Shaping a minibinder for Ap4A hydrolase

A proline sits in a surface loop of diadenosine tetraphosphate (Ap4A) hydrolase from Weissella viridescens, just beyond a helix near the start of the chain. That loop and helix formed most of the site for a 67-residue minibinder. Every structure and outcome here reflects a model's view of the interface, with nothing measured at the bench.

Target sequence: MADDIFDKIIASEIPAYKVYEDEDVLAFLDLSQANPGHTLLVPKADVPDIFAYDDDLAQRVLTKIPKVARAIKASDDKIIGMNILMNNGEAAGQSVFHSHIHLIPRYKDDGLNLPAPSEEHPVSDEVYKERAAKISAQFSKE

Starting binder: SKMTFKSFFGPNAVDHVHNFFVEKMKEKGKYTPERAAELRALLESMEEMTLDEFLKANDELREKFLQ

Each mutant was built from and compared with the best design so far, called the reference.

The first mutant combined H16E and D59L. Binder His16 had touched target Pro15 and hydrogen-bonded to Tyr17, while binder Asp59 had formed a salt bridge with target Lys8. After these substitutions, the binder was predicted to hold on more loosely than the reference. It could not be placed reliably, and neither change could be singled out.

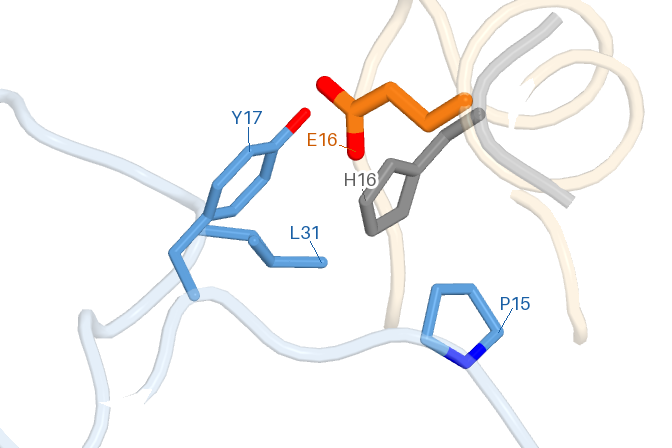
H16E beside target Pro15, Tyr17 and Leu31, with the old side chain gray, the new one orange and target residues blue. Dashes in these pictures mark polar contacts in a single prediction; the text goes by what most predictions agree on, which may be fewer bonds.

L55V shortened a leucine in binder helix 4 that had rested against target Asp4, Ile5 and Lys8. This mutant far outperformed the reference in predicted binding and replaced it. Valine kept Ile5 and Lys8, and contacts shifted elsewhere: binder Phe9 traded target Pro15 for Ile5, binder Met3 reached target Ser95, and binder His16 lost its hydrogen bond. The smaller side chain may have let the binder settle more comfortably against the target helix.

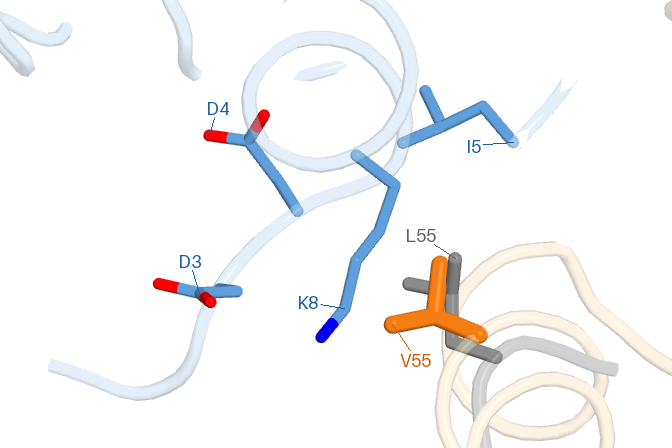
L55V beside target Asp3, Asp4, Ile5 and Lys8.

R62P replaced a helix 4 arginine that had leaned on target Glu13. The computed call on binding was unfavorable. Proline made no lasting target contact and, lacking a backbone amide hydrogen, probably disturbed the helix.

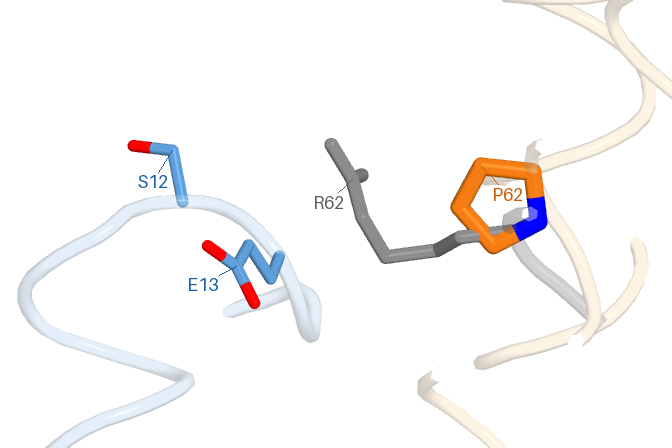
R62P beside target Ser12 and Glu13.

F8E put a carboxylate in helix 1, where a ring had covered target Ile5, Phe6 and Ile9. The expected effect was much weaker binding. Glutamate only grazed target Ile5 and Leu31, presumably because a charge is costly to bury against nonpolar side chains.

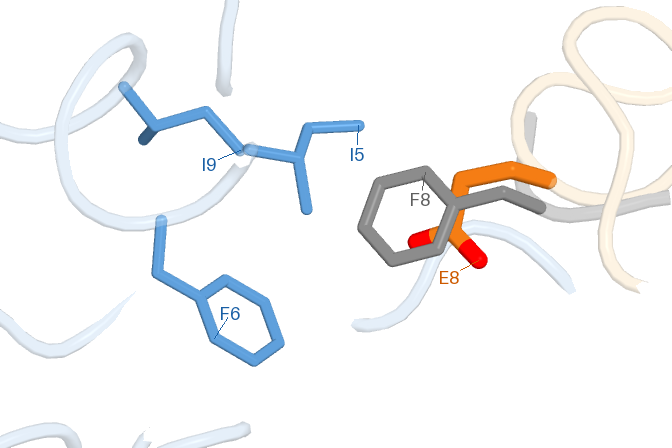
F8E beside target Ile5, Phe6 and Ile9.

N58R changed a helix 4 asparagine that had touched target Ile14 and hydrogen-bonded to the Glu13 backbone. It rendered the binder far less potent in modelled binding. No dependable pose emerged, though a long, charged side chain may have been hard to accommodate.

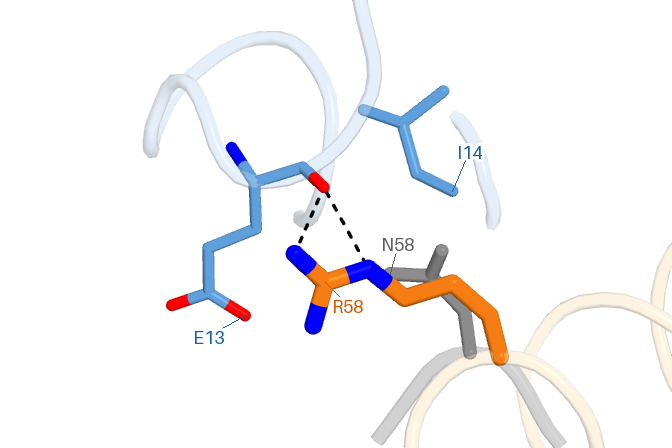
N58R beside target Glu13 and Ile14.

D59L, now alone, replaced the helix 4 aspartate that had paired with target Lys8 while lying near the like-charged Glu13. The model estimated that it greatly diminished binding. Leucine found no stable partner, suggesting that the salt bridge had been worth more than any relief from repulsion.

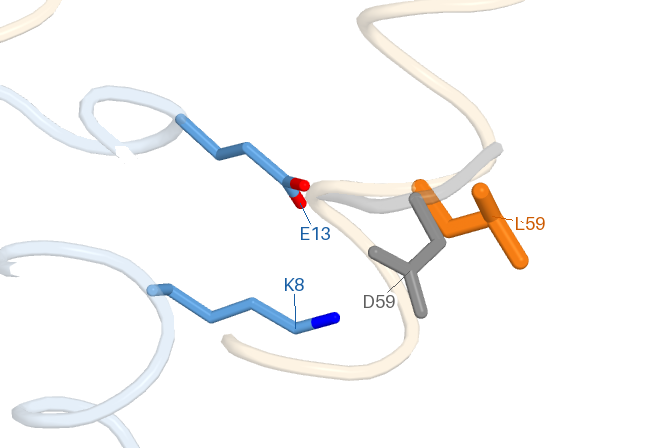
D59L beside target Lys8 and Glu13.

F9Q and F20D came together. Binder Phe9, in helix 1, had touched target Ile5, Ile14 and Leu31, and binder Phe20, in helix 2, had lain across target Glu13, Ile14 and Pro15. Afterward, the binder's predicted grip was far looser. Its placement was uncertain. Stripping nonpolar cover from target Ile14 was a plausible cause, but each substitution's share was unknown.

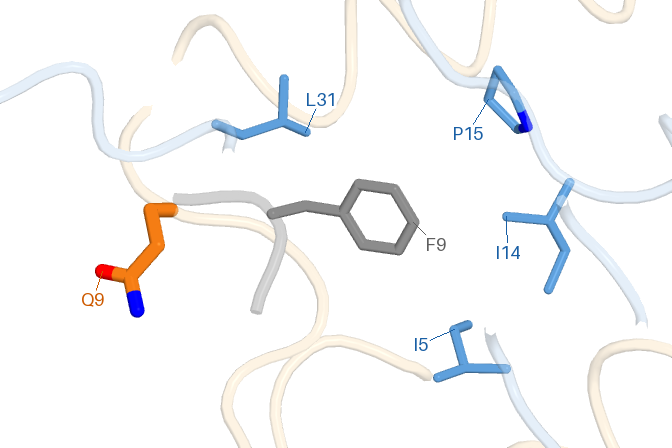
F9Q, laid onto the earlier design's pose, beside target Ile5, Ile14, Pro15 and Leu31.

S1A and F8Y altered the binder's terminal serine, which had hydrogen-bonded to the backbone of target Ser95, and the ring over target Ile5, Phe6 and Ile9. The mutant roughly matched the reference in computed binding and was not kept. Alanine lost the hydrogen bond, while tyrosine held target Ile5 and Phe6 and exchanged Ile9 for Leu31. An aromatic ring apparently preserved the packing that glutamate could not.

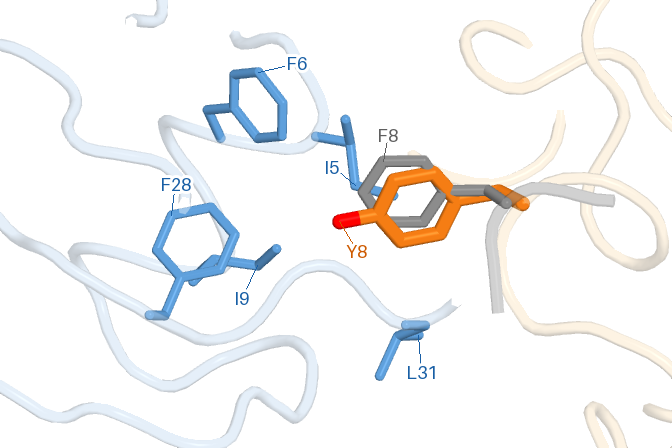
F8Y beside target Ile5, Phe6, Ile9, Phe28 and Leu31.

F20M put a flexible chain in place of the ring on target Glu13, Ile14 and Pro15. The prediction for binding came back unfavorable. Methionine lay instead along target Pro15, Ala16 and Tyr17, and binder His16 lost touch with that proline. The new side chain seemed to abandon Ile14 and intrude on its neighbor's patch.

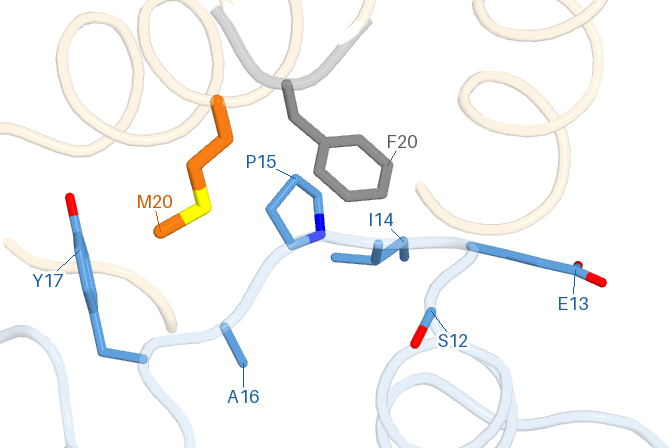
F20M beside the target loop from Ser12 to Tyr17.

H16Y was paired with the reversion V55L. The helix 2 histidine had contacted target Pro15, Tyr17 and Leu31, and the valine target Ile5 and Lys8. Binding was expected to become much weaker. Tyrosine nevertheless kept those contacts and added hydrogen bonds to the backbone of target Pro15 and Ala16, while leucine regained target Asp4. Given the earlier L55V result, the reversion was the likelier cause, leaving tyrosine's own effect unresolved.

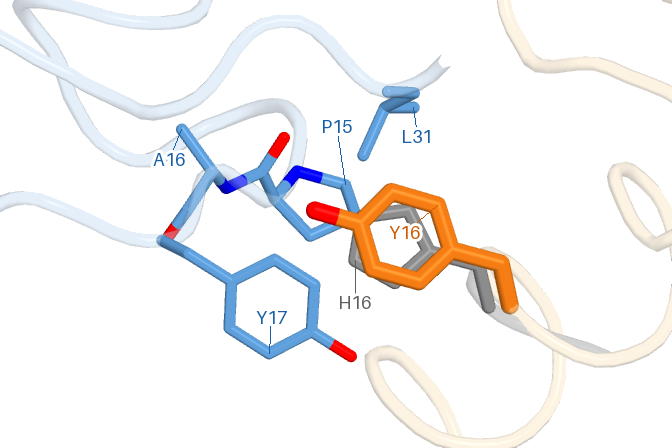
H16Y beside target Pro15, Ala16, Tyr17 and Leu31.

N58Y placed a ring where asparagine had met target Ile14 and the Glu13 backbone. It left the binder less potent in predicted binding. Tyrosine retained the hydrogen bond, and binder Arg62 gained a salt bridge to target Glu13, but binder Phe54 came off target Ile14. The added bulk may have disrupted neighboring packing.

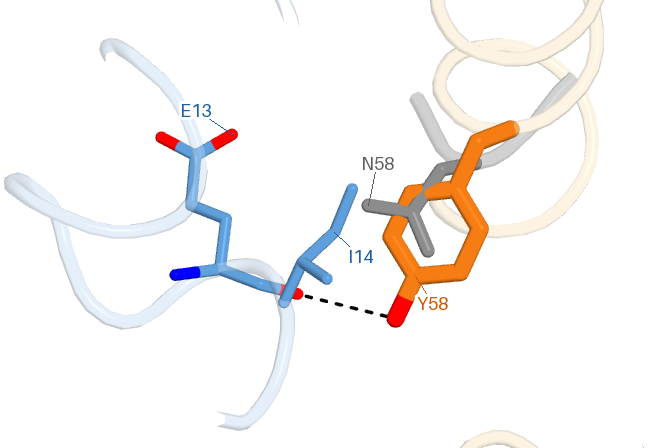
N58Y beside target Glu13 and Ile14.

H16F exchanged the histidine on target Pro15, Tyr17 and Leu31 for a nonpolar ring. By the model's estimate it boosted binding, and this mutant became the reference. Phenylalanine kept those partners and added target Ala16, probably suiting the largely hydrophobic patch better than a polar imidazole.

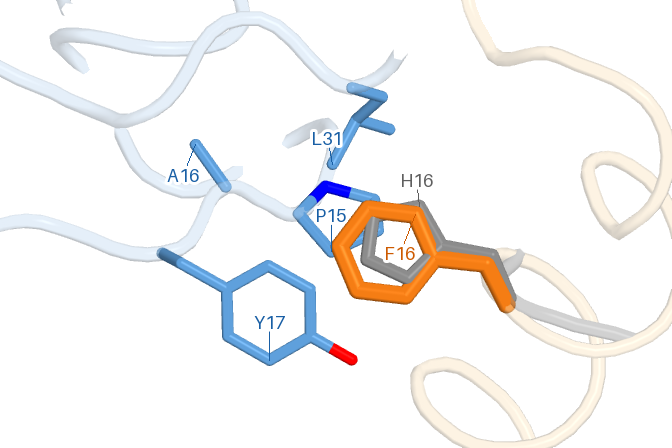
H16F beside target Pro15, Ala16, Tyr17 and Leu31.

M3P and N58I changed a loop methionine that had only brushed target Ser95 and the asparagine against target Glu13 and Ile14. With both, the binder was predicted to hold on more tightly, and it became the reference. Proline rested on target Ser95, and isoleucine kept target Ile14 while giving up the backbone hydrogen bond. Binder Leu51 and Val55 also picked up target Ile5 and Asp3, respectively. A stiffer loop, a compact nonpolar neighbor for Ile14, or both could have helped.

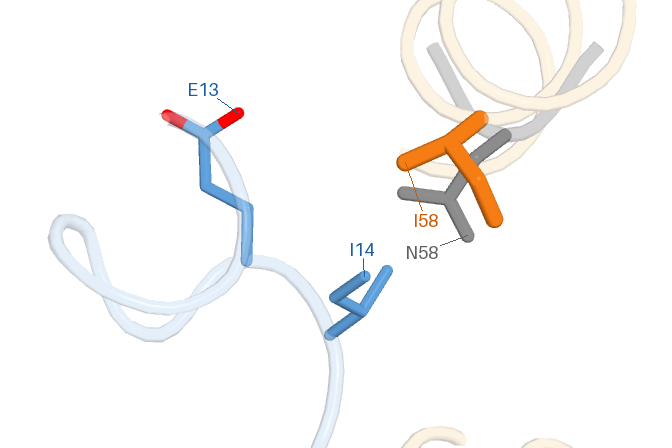
N58I beside target Glu13 and Ile14.

V17F and F21Y altered helix 2, where valine had touched target Pro15 and phenylalanine had scarcely reached target Glu13. The mutant about equalled the reference in modelled binding and was set aside. The new phenylalanine spanned target Ile14 and Pro15, and tyrosine hydrogen-bonded to the Glu13 backbone. However, binder Phe8 lost target Ile9 and binder Phe54 lost target Ile14, perhaps offsetting the gains.

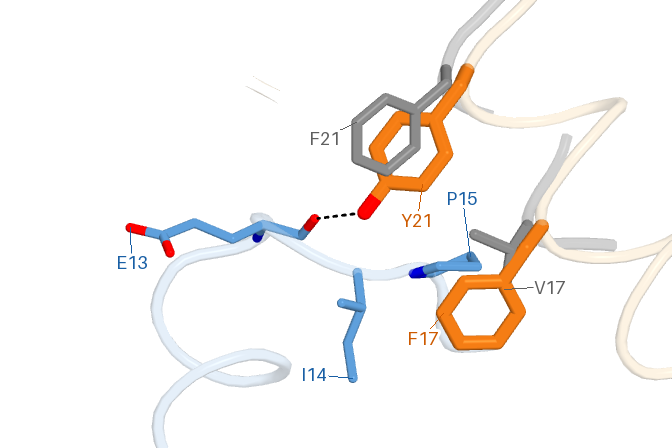
V17F and F21Y beside target Glu13, Ile14 and Pro15.

F21Y alone added a hydroxyl to the ring that had skimmed target Glu13. The computed call was neutral, so the reference stood. The backbone hydrogen bond formed again, but may merely have replaced bonds to water.

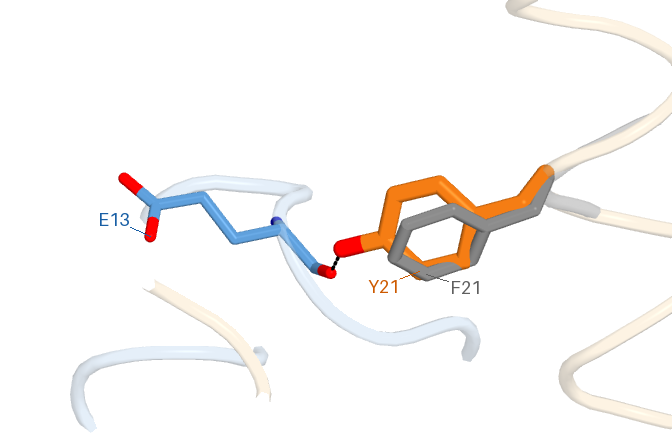
F21Y beside target Glu13.

R62I replaced an arginine that by then both lay against target Glu13 and formed a salt bridge with it. Binding was expected to be neither appreciably stronger nor weaker, and the substitution was dropped. Isoleucine kept the packing without the charge. This salt bridge therefore seemed dispensable, and proline's earlier penalty more likely reflected helix distortion or lost packing.

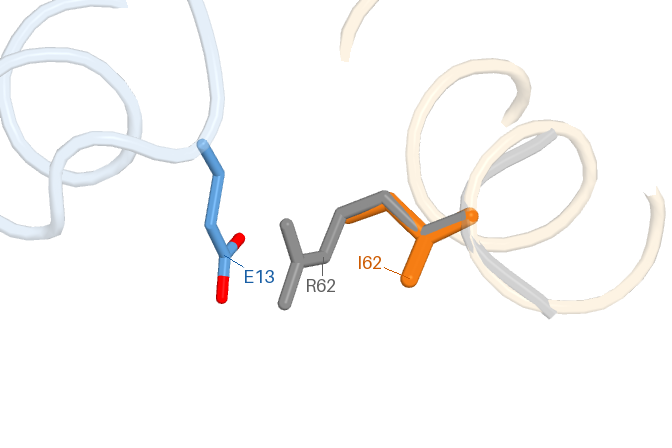
R62I beside target Glu13.

The best design overall carried M3P, H16F, L55V and N58I. It had a confidently modelled interface and was predicted to bind far better than the starting binder.

Final binder: SKPTFKSFFGPNAVDFVHNFFVEKMKEKGKYTPERAAELRALLESMEEMTLDEFVKAIDELREKFLQ

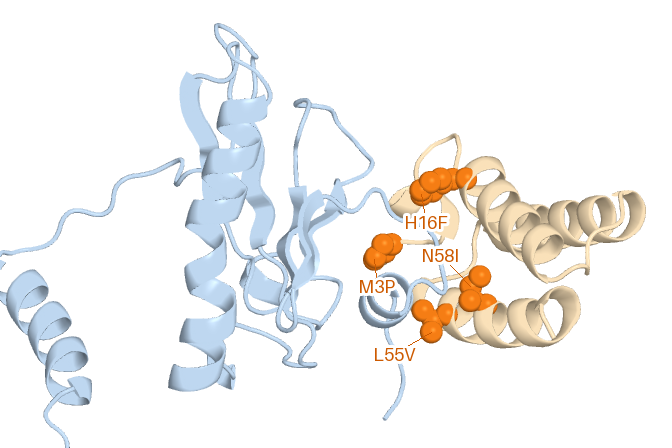
The final complex, with the target pale blue, the binder pale orange and the side chains that differ from the start as orange spheres.

The predictions favored a mostly nonpolar binder face over target Ile5, Ile14 and Pro15. Aromatic rings carried much of it: binder Phe8 on the target helix, Phe9 and Phe54 spanning helix and loop, and Phe16 and Phe20 around the proline, supported by binder Val17 and Leu51. Binder position 55 favored valine over leucine, and isoleucine at 58 was favored in company with proline at 3. The charged contact most worth keeping joined binder Asp59 to target Lys8, whereas position 62 accepted arginine or isoleucine.

The predictions disfavored charged or strongly polar replacements for the central rings, methionine at 20, long or bulky side chains at 58, leucine at 59 and proline at 62. Extra hydrogen bonds to the target loop's backbone brought no evident predicted benefit, so close nonpolar fit, with the Lys8 salt bridge intact, appeared to be the better guide.